The target is a CoA-binding protein from the Terrabacteria group, possibly a single domain of a larger protein. The site is a surface patch of loops and neighbouring strands, and the binder is an antibody Fv with heavy and light chains.

Target sequence: MLITQNDTALRNLLTSAHVIAVVGHSDRPYRTSYQIAAYLRRVGYKVYPVNPEISSVDGEICYPSLADVPEPIDIVNVFRRSEFLADVVEQAAKVKAKAVWAQLGVESKAAVTAAEVAHLPLIMDACIKVVHRNLIG

Starting antibody: VH: QVQLKQSGPGLVQPSQSLSITCTVSGFSLTSASVHWVRQSPGKGLEWLGVIWGNGYTRYNTPFTSRLSINKDNSKSQVFFKMNSLQSNDTAIYYCAREGPGGGTWLDYWGQGTLVTVSA VL: DILLTQSPVILSVSPGERVSFSCRASQSVNIALHWYQQRTNGSPRLLIKYASTLADGIPSRFSGSGSGTDFTLSINSVESEDIADYYCQQLHGGVYTFGAGTKLELK

Here is the predicted structure of the unmutated complex.
């Protein structure tokens, strides 16, 4: 259920969310996924890094999968290549996340289909930081 | 010098409400989460709920109908309210800060507030 | 909810001895298992996070190990100030749970 252009839905999602899983989170401060996650923490979200390729970020556990995250996830924020997005949508549905938010340059028709099947709100090709700044403040 | 200071102990009659104020210093409530945990001889340490920096709350399932956590960021205060107390709600009630960076532990605790519910 | 089972209920030791506290989880919590100390009339104090990482200000005689379901807190040479109750804690499914505790006392 693609909601990328629906400002009312985006505002409602961002104001009711608190737990965000960042899929493809880097342990390197210069990478976009690290910087966006830092913004999200700074504005009050609880951020879980998810990346099977790294064990920690700044001394905190990095989870190998969404299933390993220890509490319900509101938003799955995706920094993976577009070809992996549909699988991430399916995994987000299995853990009953409330939405999938794919970052700039991340989009897939297969992911739209997966989100429709799962009845899962989907944002694609949009920076969560920019949208948060514009709609929330 | 992170500190959490709680309002004093209380004697509460059955079916009445409990209110505790947790005043924090050394950190901002806009970027930190505060949890409530109680301790009783019968159930030990029991997590009650949390308020996050953005104001969102989550309560442990048994308490969702009678627990309310609110805060005033400008006053650095977290407010705990629980309705319909019974004798098995007698416990020491703590506020505690969630570890920074999205930690799953509680790094600083208030001194506790003894709450006695008369039989 | 994950059940945390601590054993034994009471440990009695002489000063300078090594002690170990056990915490077993009913399901895997990976390394997300944390330890607290609570002295008489005190509040819980974080000792160990993520199974093995010492919290700030905690003496090096404390250590932690384990992953999955079996976890151990150790004190390699007990001092009188270590007399306290010890609790493990985890988060799973959005619910924080604690073990029932192990009391450490001196002989």
């Amino acid at each position: 259920m693609l909601i990328t252009q629906n400002d009312t839905a985006l505002r409602n999602l961002l104001t009711s969310a608190h737990v965000i899983a960042v899929v493809g989170h880097s342990d390197r401060p210069y990478r976009t996924s690290y910087q966006i996650a830092a913004y999200l923490r700074r504005v009050g979200y609880k951020v879980y890094p998810v990346n099977p390729e790294i064990s920690s970020v700044d001394g905190e556990i990095c989870y190998p999968s969404l299933a390993d995250v220890p509490e319900p996830i509101d938003i799955v924020n995706v920094f993976r290549r577009s070809e992996f997005l549909a699988d991430v949508v399916e995994q987000a549905a299995k853990v009953k996340a409330k939405a999938v938010w794919a970052q700039l340059g991340v989009e897939s028709k297969a992911a739209v289909t997966a989100a429709e099947v799962a009845h899962l709100p989907l944002i694609m090709d949009a920076c969560i930081k920019v949208v948060h700044r514009n709609l929330i403040g | 010098q992170v500190q959490l200071k709680q309002s004093g102990p209380g004697l509460v009659q059955p079916s009445q409400s409990l209110s505790i104020t947790c005043t924090v210093s050394g950190f901002s409530l806009t970027s930190a989460s505060v949890h409530w945990v109680r301790q009783s001889p019968g159930k030990g340490l029991e997590w009650l709920g949390v308020i996050w920096g953005n104001g969102y709350t989550r309560y442990n399932t048994p308490f969702t109908s009678r627990l309310s956590i609110n805060k005033d960021n400008s006053k650095s205060q977290v407010f705990f309210k629980m309705n319909s107390l019974q004798s098995n709600d007698t416990a020491i009630y703590y506020c505690a800060r969630e570890g920074p960076g999205g930690g799953t532990w509680l790094d600083y605790w208030g001194q506790g507030t003894l709450v006695t519910v008369s039989a | 909810d994950i059940l945390l089972t601590q054993s034994p209920v009471i440990l009695s030791v002489s000063p300078g001895e090594r002690v170990s506290f056990s915490c077993r989880a009913s399901q895997s919590v990976n390394i997300a298992l944390h330890w607290y100390q609570q002295r008489t009339n005190g509040s819980p104090r974080l000792l160990i996070k993520y199974a093995s990482t010492l919290a700030d200000g905690i003496p090096s005689r404390f250590s932690g190990s384990g992953s999955g379901t079996d976890f151990t807190l150790s004190i390699n040479s007990v001092e009188s100030e270590d007399i306290a109750d010890y609790y493990c804690q985890q988060l799973h499914g959005g619910v924080y749970t604690f073990g029932a505790g192990t009391k450490l006392e001196l002989k």

Numbering runs sequentially along each chain. Antibody residues are marked heavy or light, and unmarked residues belong to the target. All structures and binding outcomes here are computed, not measured.

At the start, heavy CDR-H2 lies against S16, A17 and H18 and reaches E71, while CDR-H3 meets K46, Y48 and E60. The light chain covers E60, I61 and P70 and also reaches K46. Each candidate is made from the best design so far and compared with it.

What does heavy E98P do? This CDR-H3 glutamate lies against K46 and forms a salt bridge with it.

Prediction: Predicted affinity is much lower, and the swap is dropped. The model cannot place the antibody reliably, so there are no new contacts to read. Proline removes the charge and constrains the backbone, and either could be responsible.

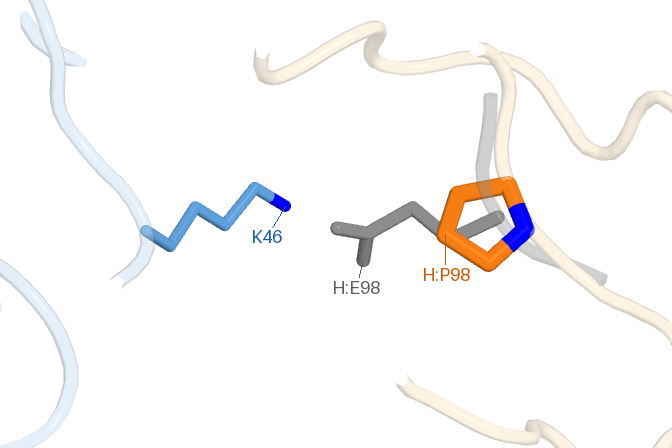
Heavy E98P is overlaid on the earlier pose beside K46, with the old side chain gray, the new one orange and target residues blue. Throughout, dashed lines are the polar contacts of just the one model drawn; the text counts only contacts that most of the models share.

How does heavy Y56G fare? The tyrosine, in CDR-H2, rests against S16.

Prediction: Predicted affinity is much higher, making this the best design so far. Glycine only grazes H18, but contacts appear elsewhere: heavy S31 meets R42, heavy W52 reaches V19, and heavy N54 hydrogen-bonds to H18. Removing the ring probably lets the loop settle closer, though glycine's backbone freedom may also help.

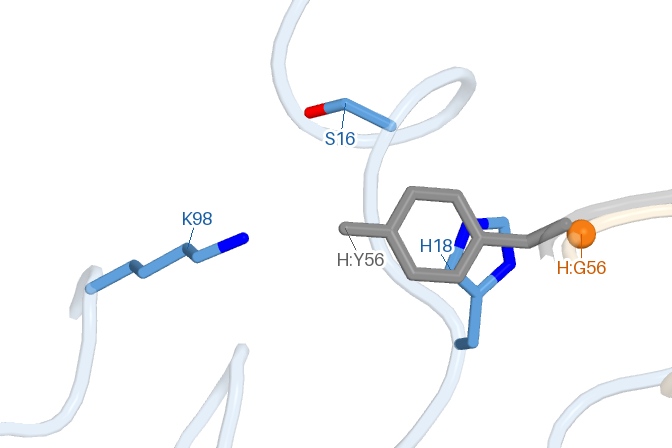
Heavy Y56G is shown with target S16, H18 and K98.

What happens with heavy S31R/T104K? The CDR-H1 serine touches R42, and the CDR-H3 threonine now just skims Y48, Y63 and P70.

Prediction: The pair has lower predicted affinity and is set aside. The lysine lies along K46 and Y48, bonds to the V47 backbone and forms a salt bridge with E60, while the arginine hardly engages R42. The pose shifts, and despite some new contacts, heavy W52 leaves V19 and heavy N54 loses its bonds to H18 and G44. Those losses may outweigh the gains, but neither swap can be blamed alone.

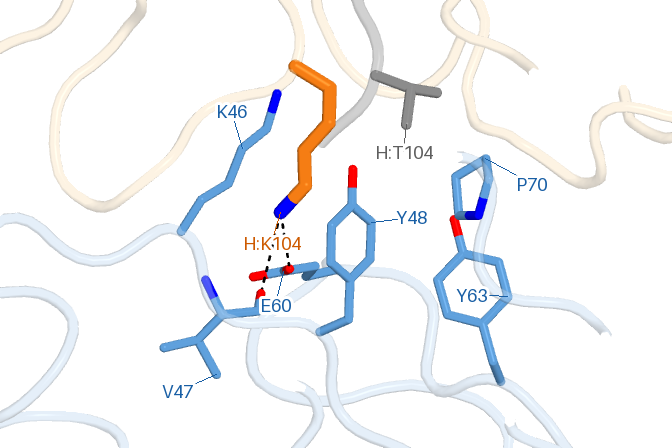
Heavy T104K appears among K46, V47, Y48, E60, Y63 and P70.

Does heavy G101R change anything? This CDR-H3 glycine makes only glancing contact with R41, V47 and E60.

Prediction: Predicted affinity is about the same, so glycine stays. Arginine reaches R41 and D58 and forms a salt bridge with E60. The cost of ordering a long side chain and stripping away its water may cancel that attraction.

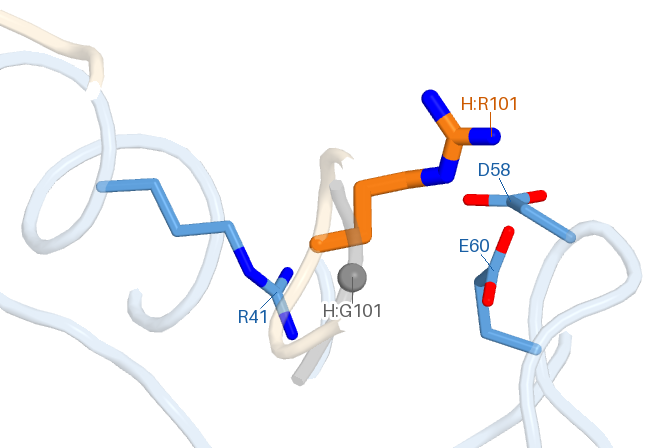
Heavy G101R is drawn with R41, D58 and E60.

What about heavy N54T? The CDR-H2 asparagine hydrogen-bonds to H18 and the A17 backbone, and sits against G44 in a backbone-to-backbone bond.

Prediction: This candidate has higher predicted affinity and becomes the best design so far. Threonine gives up the A17 bond, keeps those to H18 and G44, and nestles against H18, G44 and Y45. Its short, branched side chain seems to fit snugly while still offering a polar group.

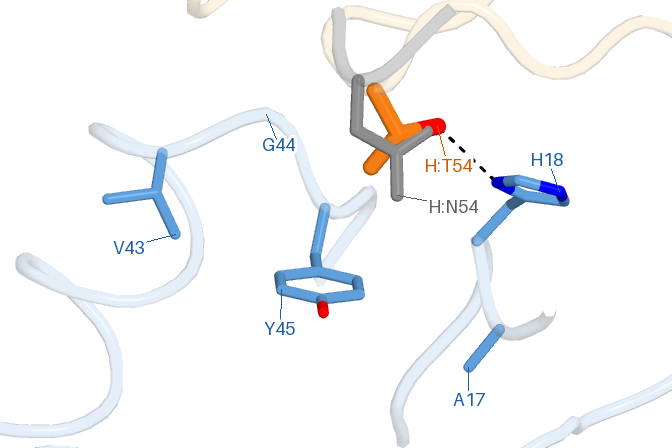
Heavy N54T is shown with A17, H18, V43, G44 and Y45.

Where does heavy T54H/light L91N lead? The threonine holds the contacts just described, and the CDR-L3 leucine rests on P70.

Prediction: Predicted affinity falls sharply, and neither swap is kept. Histidine retains the threonine's contacts and restores the A17 bond. Asparagine trades P70 contact for a hydrogen bond to E71. Light H92 gains a bond to the P70 backbone, but light G94 loses its own, and heavy W52 leaves V19. Poorer nonpolar contact is a plausible cause, though the swaps are not separated.

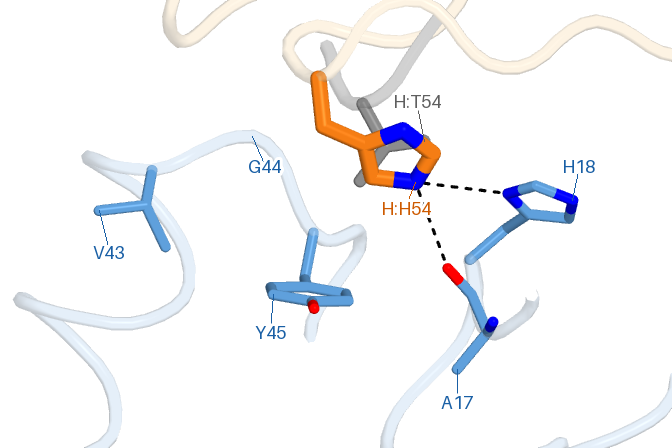
Heavy T54H appears beside A17, H18, V43, G44 and Y45.

What is the effect of heavy R58H? This CDR-H2 arginine forms a salt bridge with E71.

Prediction: Much lower predicted affinity leaves the arginine in place. No trustworthy binding geometry emerges. Histidine is shorter and mostly uncharged at neutral pH, so it probably cannot sustain the pairing with E71.

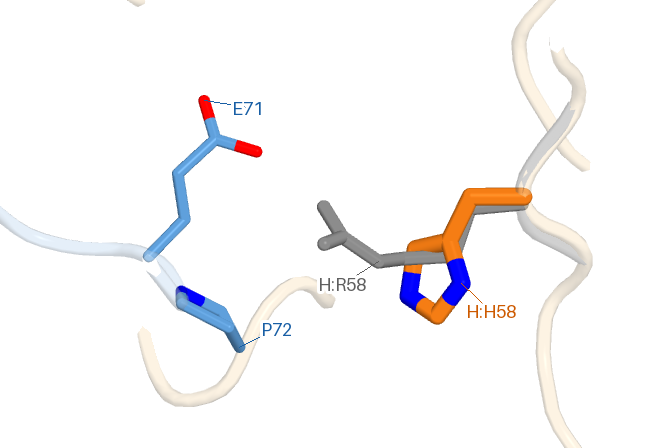
Heavy R58H is overlaid on the earlier pose near E71 and P72.

How does light L91Y compare? It replaces the leucine that lies on P70.

Prediction: Predicted affinity is lower, and leucine stays. Tyrosine touches P70 and E71 and hydrogen-bonds to E71, but light Y96 loses its bond to K46. The larger ring may disturb that neighbour. Both asparagine and tyrosine reach E71 from here, with no predicted benefit in either candidate.

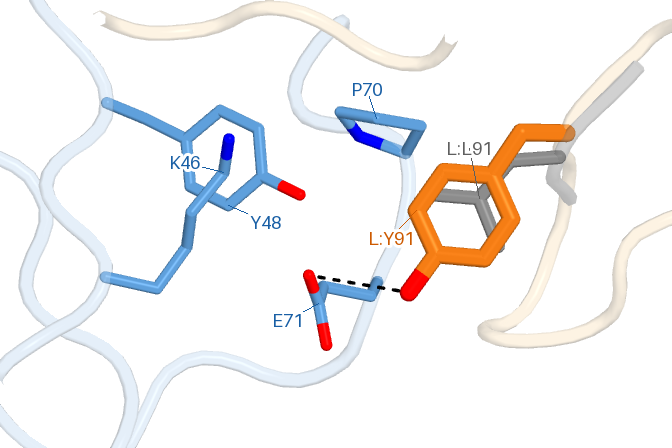
Light L91Y is drawn with K46, Y48, P70 and E71.

What comes of heavy P100I/light G93N? The CDR-H3 proline brushes E60, and the CDR-L3 glycine bonds backbone to backbone with P70.

Prediction: Predicted affinity hardly moves, and the pair is not adopted. Isoleucine also only brushes E60, and asparagine keeps the P70 bond. Neither side chain appears to have much of a role at the interface.

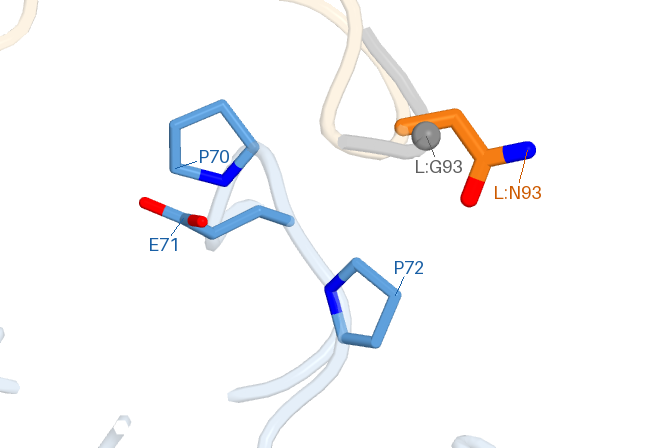
Light G93N is shown beside P70, E71 and P72.

Does heavy G102V make a difference? This CDR-H3 glycine is in faint contact with R41, V47, Y48 and Y63.

Prediction: The candidate is level in predicted affinity, so glycine remains. Valine settles against Y48 and P49. The contacts do not explain why that brings no gain.

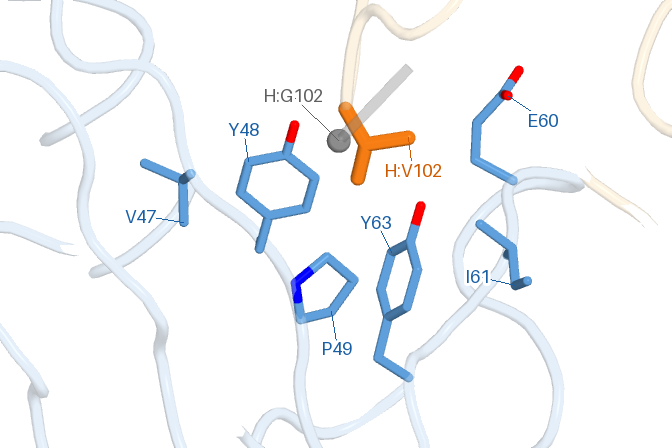
Heavy G102V appears with V47, Y48, P49, E60, I61 and Y63.

What follows from heavy G56S/G103Q? The first glycine grazes H18, and the second, in CDR-H3, hydrogen-bonds to K46 through its backbone.

Prediction: Together they give lower predicted affinity and are discarded. Serine touches and hydrogen-bonds to H18, while glutamine keeps the K46 bond and reaches E60. However, heavy W52 loses V19 and heavy T54 loses its close fit against H18. Serine may be crowding CDR-H2, although this pair cannot establish that.

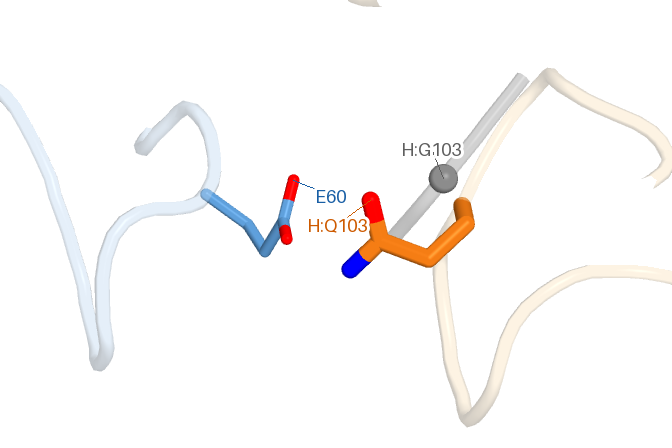
Heavy G103Q is drawn next to E60.

How does heavy T104L/light G94R turn out? The threonine skims Y48, Y63 and P70, and the CDR-L3 glycine bonds to the P70 backbone.

Prediction: Predicted affinity is far lower, and both swaps are dropped. Leucine scarcely meets K46 and Y48, and arginine lies against P72 without the P70 bond. K46 loses its hydrogen bonds to heavy G103 and light Y96 and its close fit against heavy E98. That disruption probably matters, whichever swap causes it.

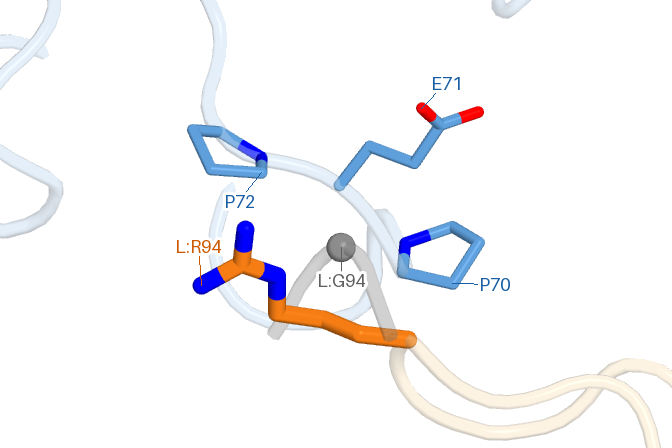
Light G94R is shown with P70, E71 and P72.

What does heavy W105Y/light Y50L bring? The CDR-H3 tryptophan rests on E60, and the CDR-L2 tyrosine now lies against I61.

Prediction: With higher predicted affinity, this pair becomes the best design so far. The new tyrosine stays against E60 and adds a hydrogen bond to it, while leucine contacts both E60 and I61. The smaller side chains may fit this loop better, but the credit belongs to the pair.

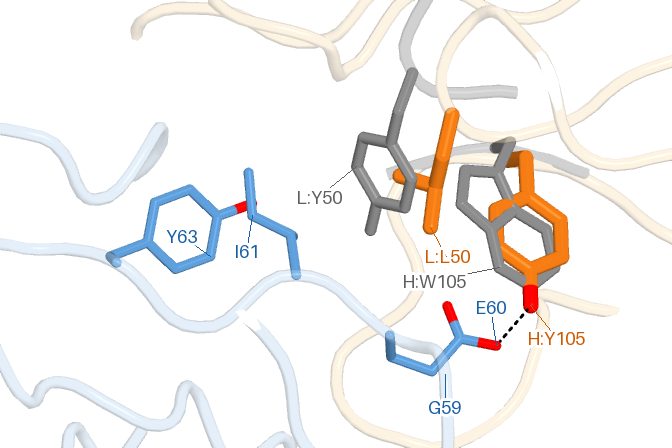
Light Y50L and heavy W105Y appear with G59, E60, I61 and Y63.

How does heavy G101R behave in this new setting? The glycine still only skirts R41, V47 and E60.

Prediction: Again predicted affinity is essentially unchanged, and glycine stays. Arginine touches R41 and D58, this time forming its salt bridge with D58. The switch of partner suggests a mobile side chain whose charge pairing adds little.

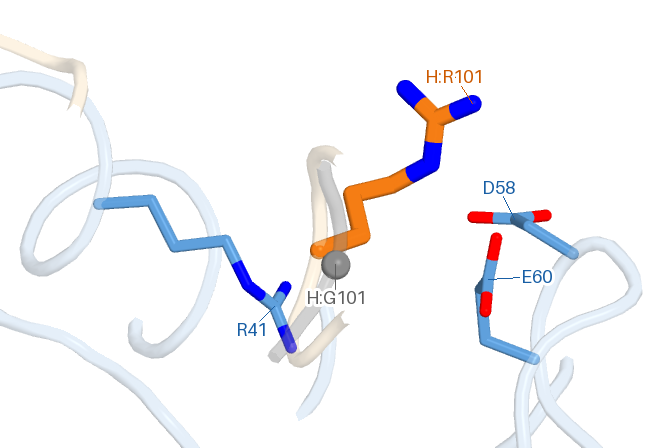
Heavy G101R is shown near R41, D58 and E60.

What happens with heavy Y105H? The tyrosine lies against E60 and hydrogen-bonds to it.

Prediction: There is little change in predicted affinity, and tyrosine is retained. Histidine makes only slight contact with E60, so the tyrosine's bond seems dispensable. The earlier gain may owe more to light L50 or to removing tryptophan's bulk, though neither is tested alone.

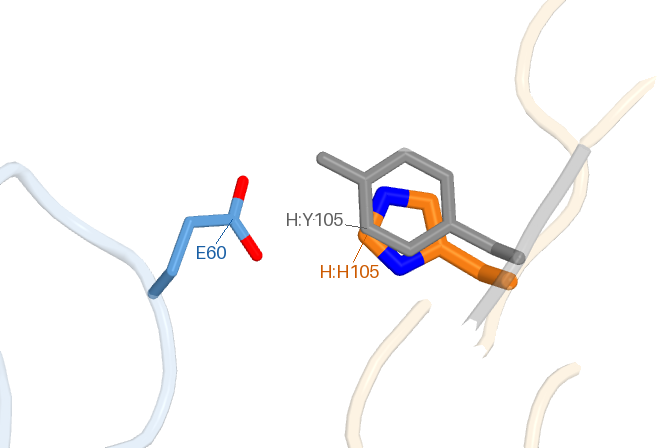
Heavy Y105H is drawn beside E60.

What does heavy G56A do? It adds a methyl group to the glycine that grazes H18.

Prediction: Predicted affinity is much lower, so glycine stays. Alanine presses against H18, but heavy W52 loses V19 and K46, and heavy R58 loses P72. With tyrosine, serine or alanine here, heavy W52 misses V19, which suggests that the loop needs glycine's small size or flexibility to seat closely.

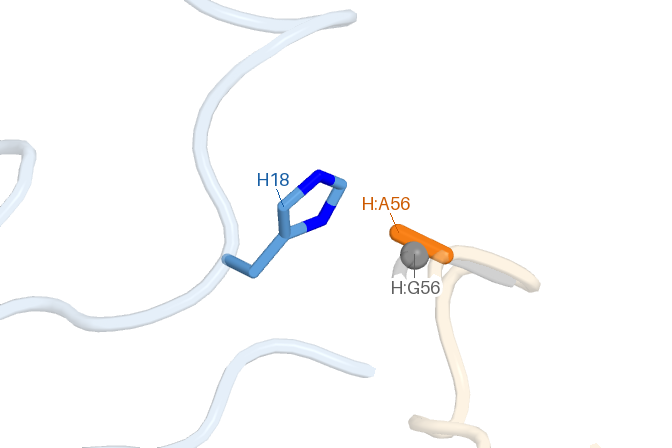
Heavy G56A appears next to H18.

And heavy G103L? This glycine's backbone hydrogen-bonds to K46.

Prediction: Predicted affinity is comparable, and the swap is not kept. Leucine preserves the bond, as glutamine did, although light L50 loses contact with I61. The backbone seems to matter more here than the side chain.

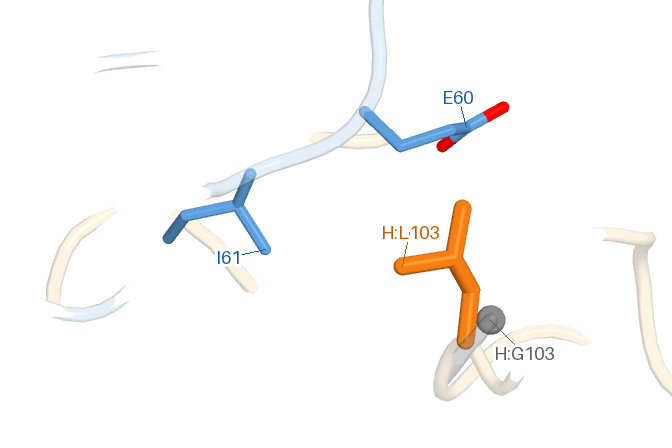
Heavy G103L is shown with E60 and I61.

The best design overall carries heavy N54T/Y56G/W105Y and light Y50L. Its predicted affinity is much higher than that of the starting antibody, and its interface is modelled with confidence.

Final antibody: VH: QVQLKQSGPGLVQPSQSLSITCTVSGFSLTSASVHWVRQSPGKGLEWLGVIWGTGGTRYNTPFTSRLSINKDNSKSQVFFKMNSLQSNDTAIYYCAREGPGGGTYLDYWGQGTLVTVSA VL: DILLTQSPVILSVSPGERVSFSCRASQSVNIALHWYQQRTNGSPRLLIKLASTLADGIPSRFSGSGSGTDFTLSINSVESEDIADYYCQQLHGGVYTFGAGTKLELK

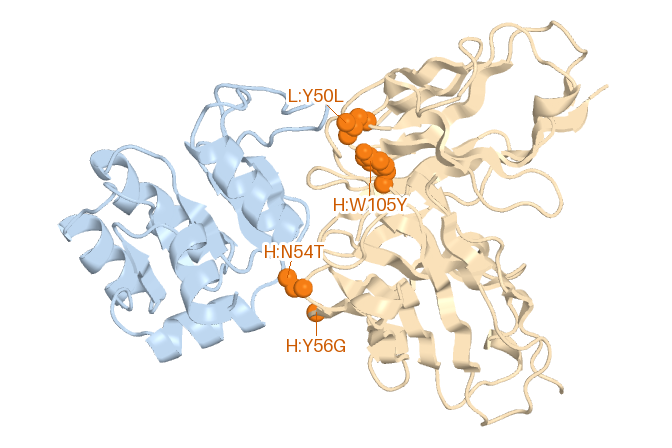
The whole final complex has the target in pale blue, the antibody in pale orange and the side chains that differ from the start as orange spheres.

For this target, the predictions favor a closely seated CDR-H2: glycine at heavy 56, a compact threonine at heavy 54 against H18, G44 and Y45, and heavy W52 across H18, V19 and K46. They favor opposite charges facing K46 and E71, supplied by heavy E98 and heavy R58, with light Y96 and the heavy 103 backbone also bonding to K46.

At P70, they favor leucine at light 91 and intact backbone bonds from light 93 and 94. At E60 and I61, where light K49 and light I31 remain throughout, they favor leucine at light 50 paired with tyrosine or histidine at heavy 105.

Larger side chains tried at heavy 100 to 103 bring no predicted gain. The changes to avoid are a side chain at heavy 56, loss of the charge at heavy 58 or 98, and new contacts that come at the expense of those around H18, V19, K46 and P70.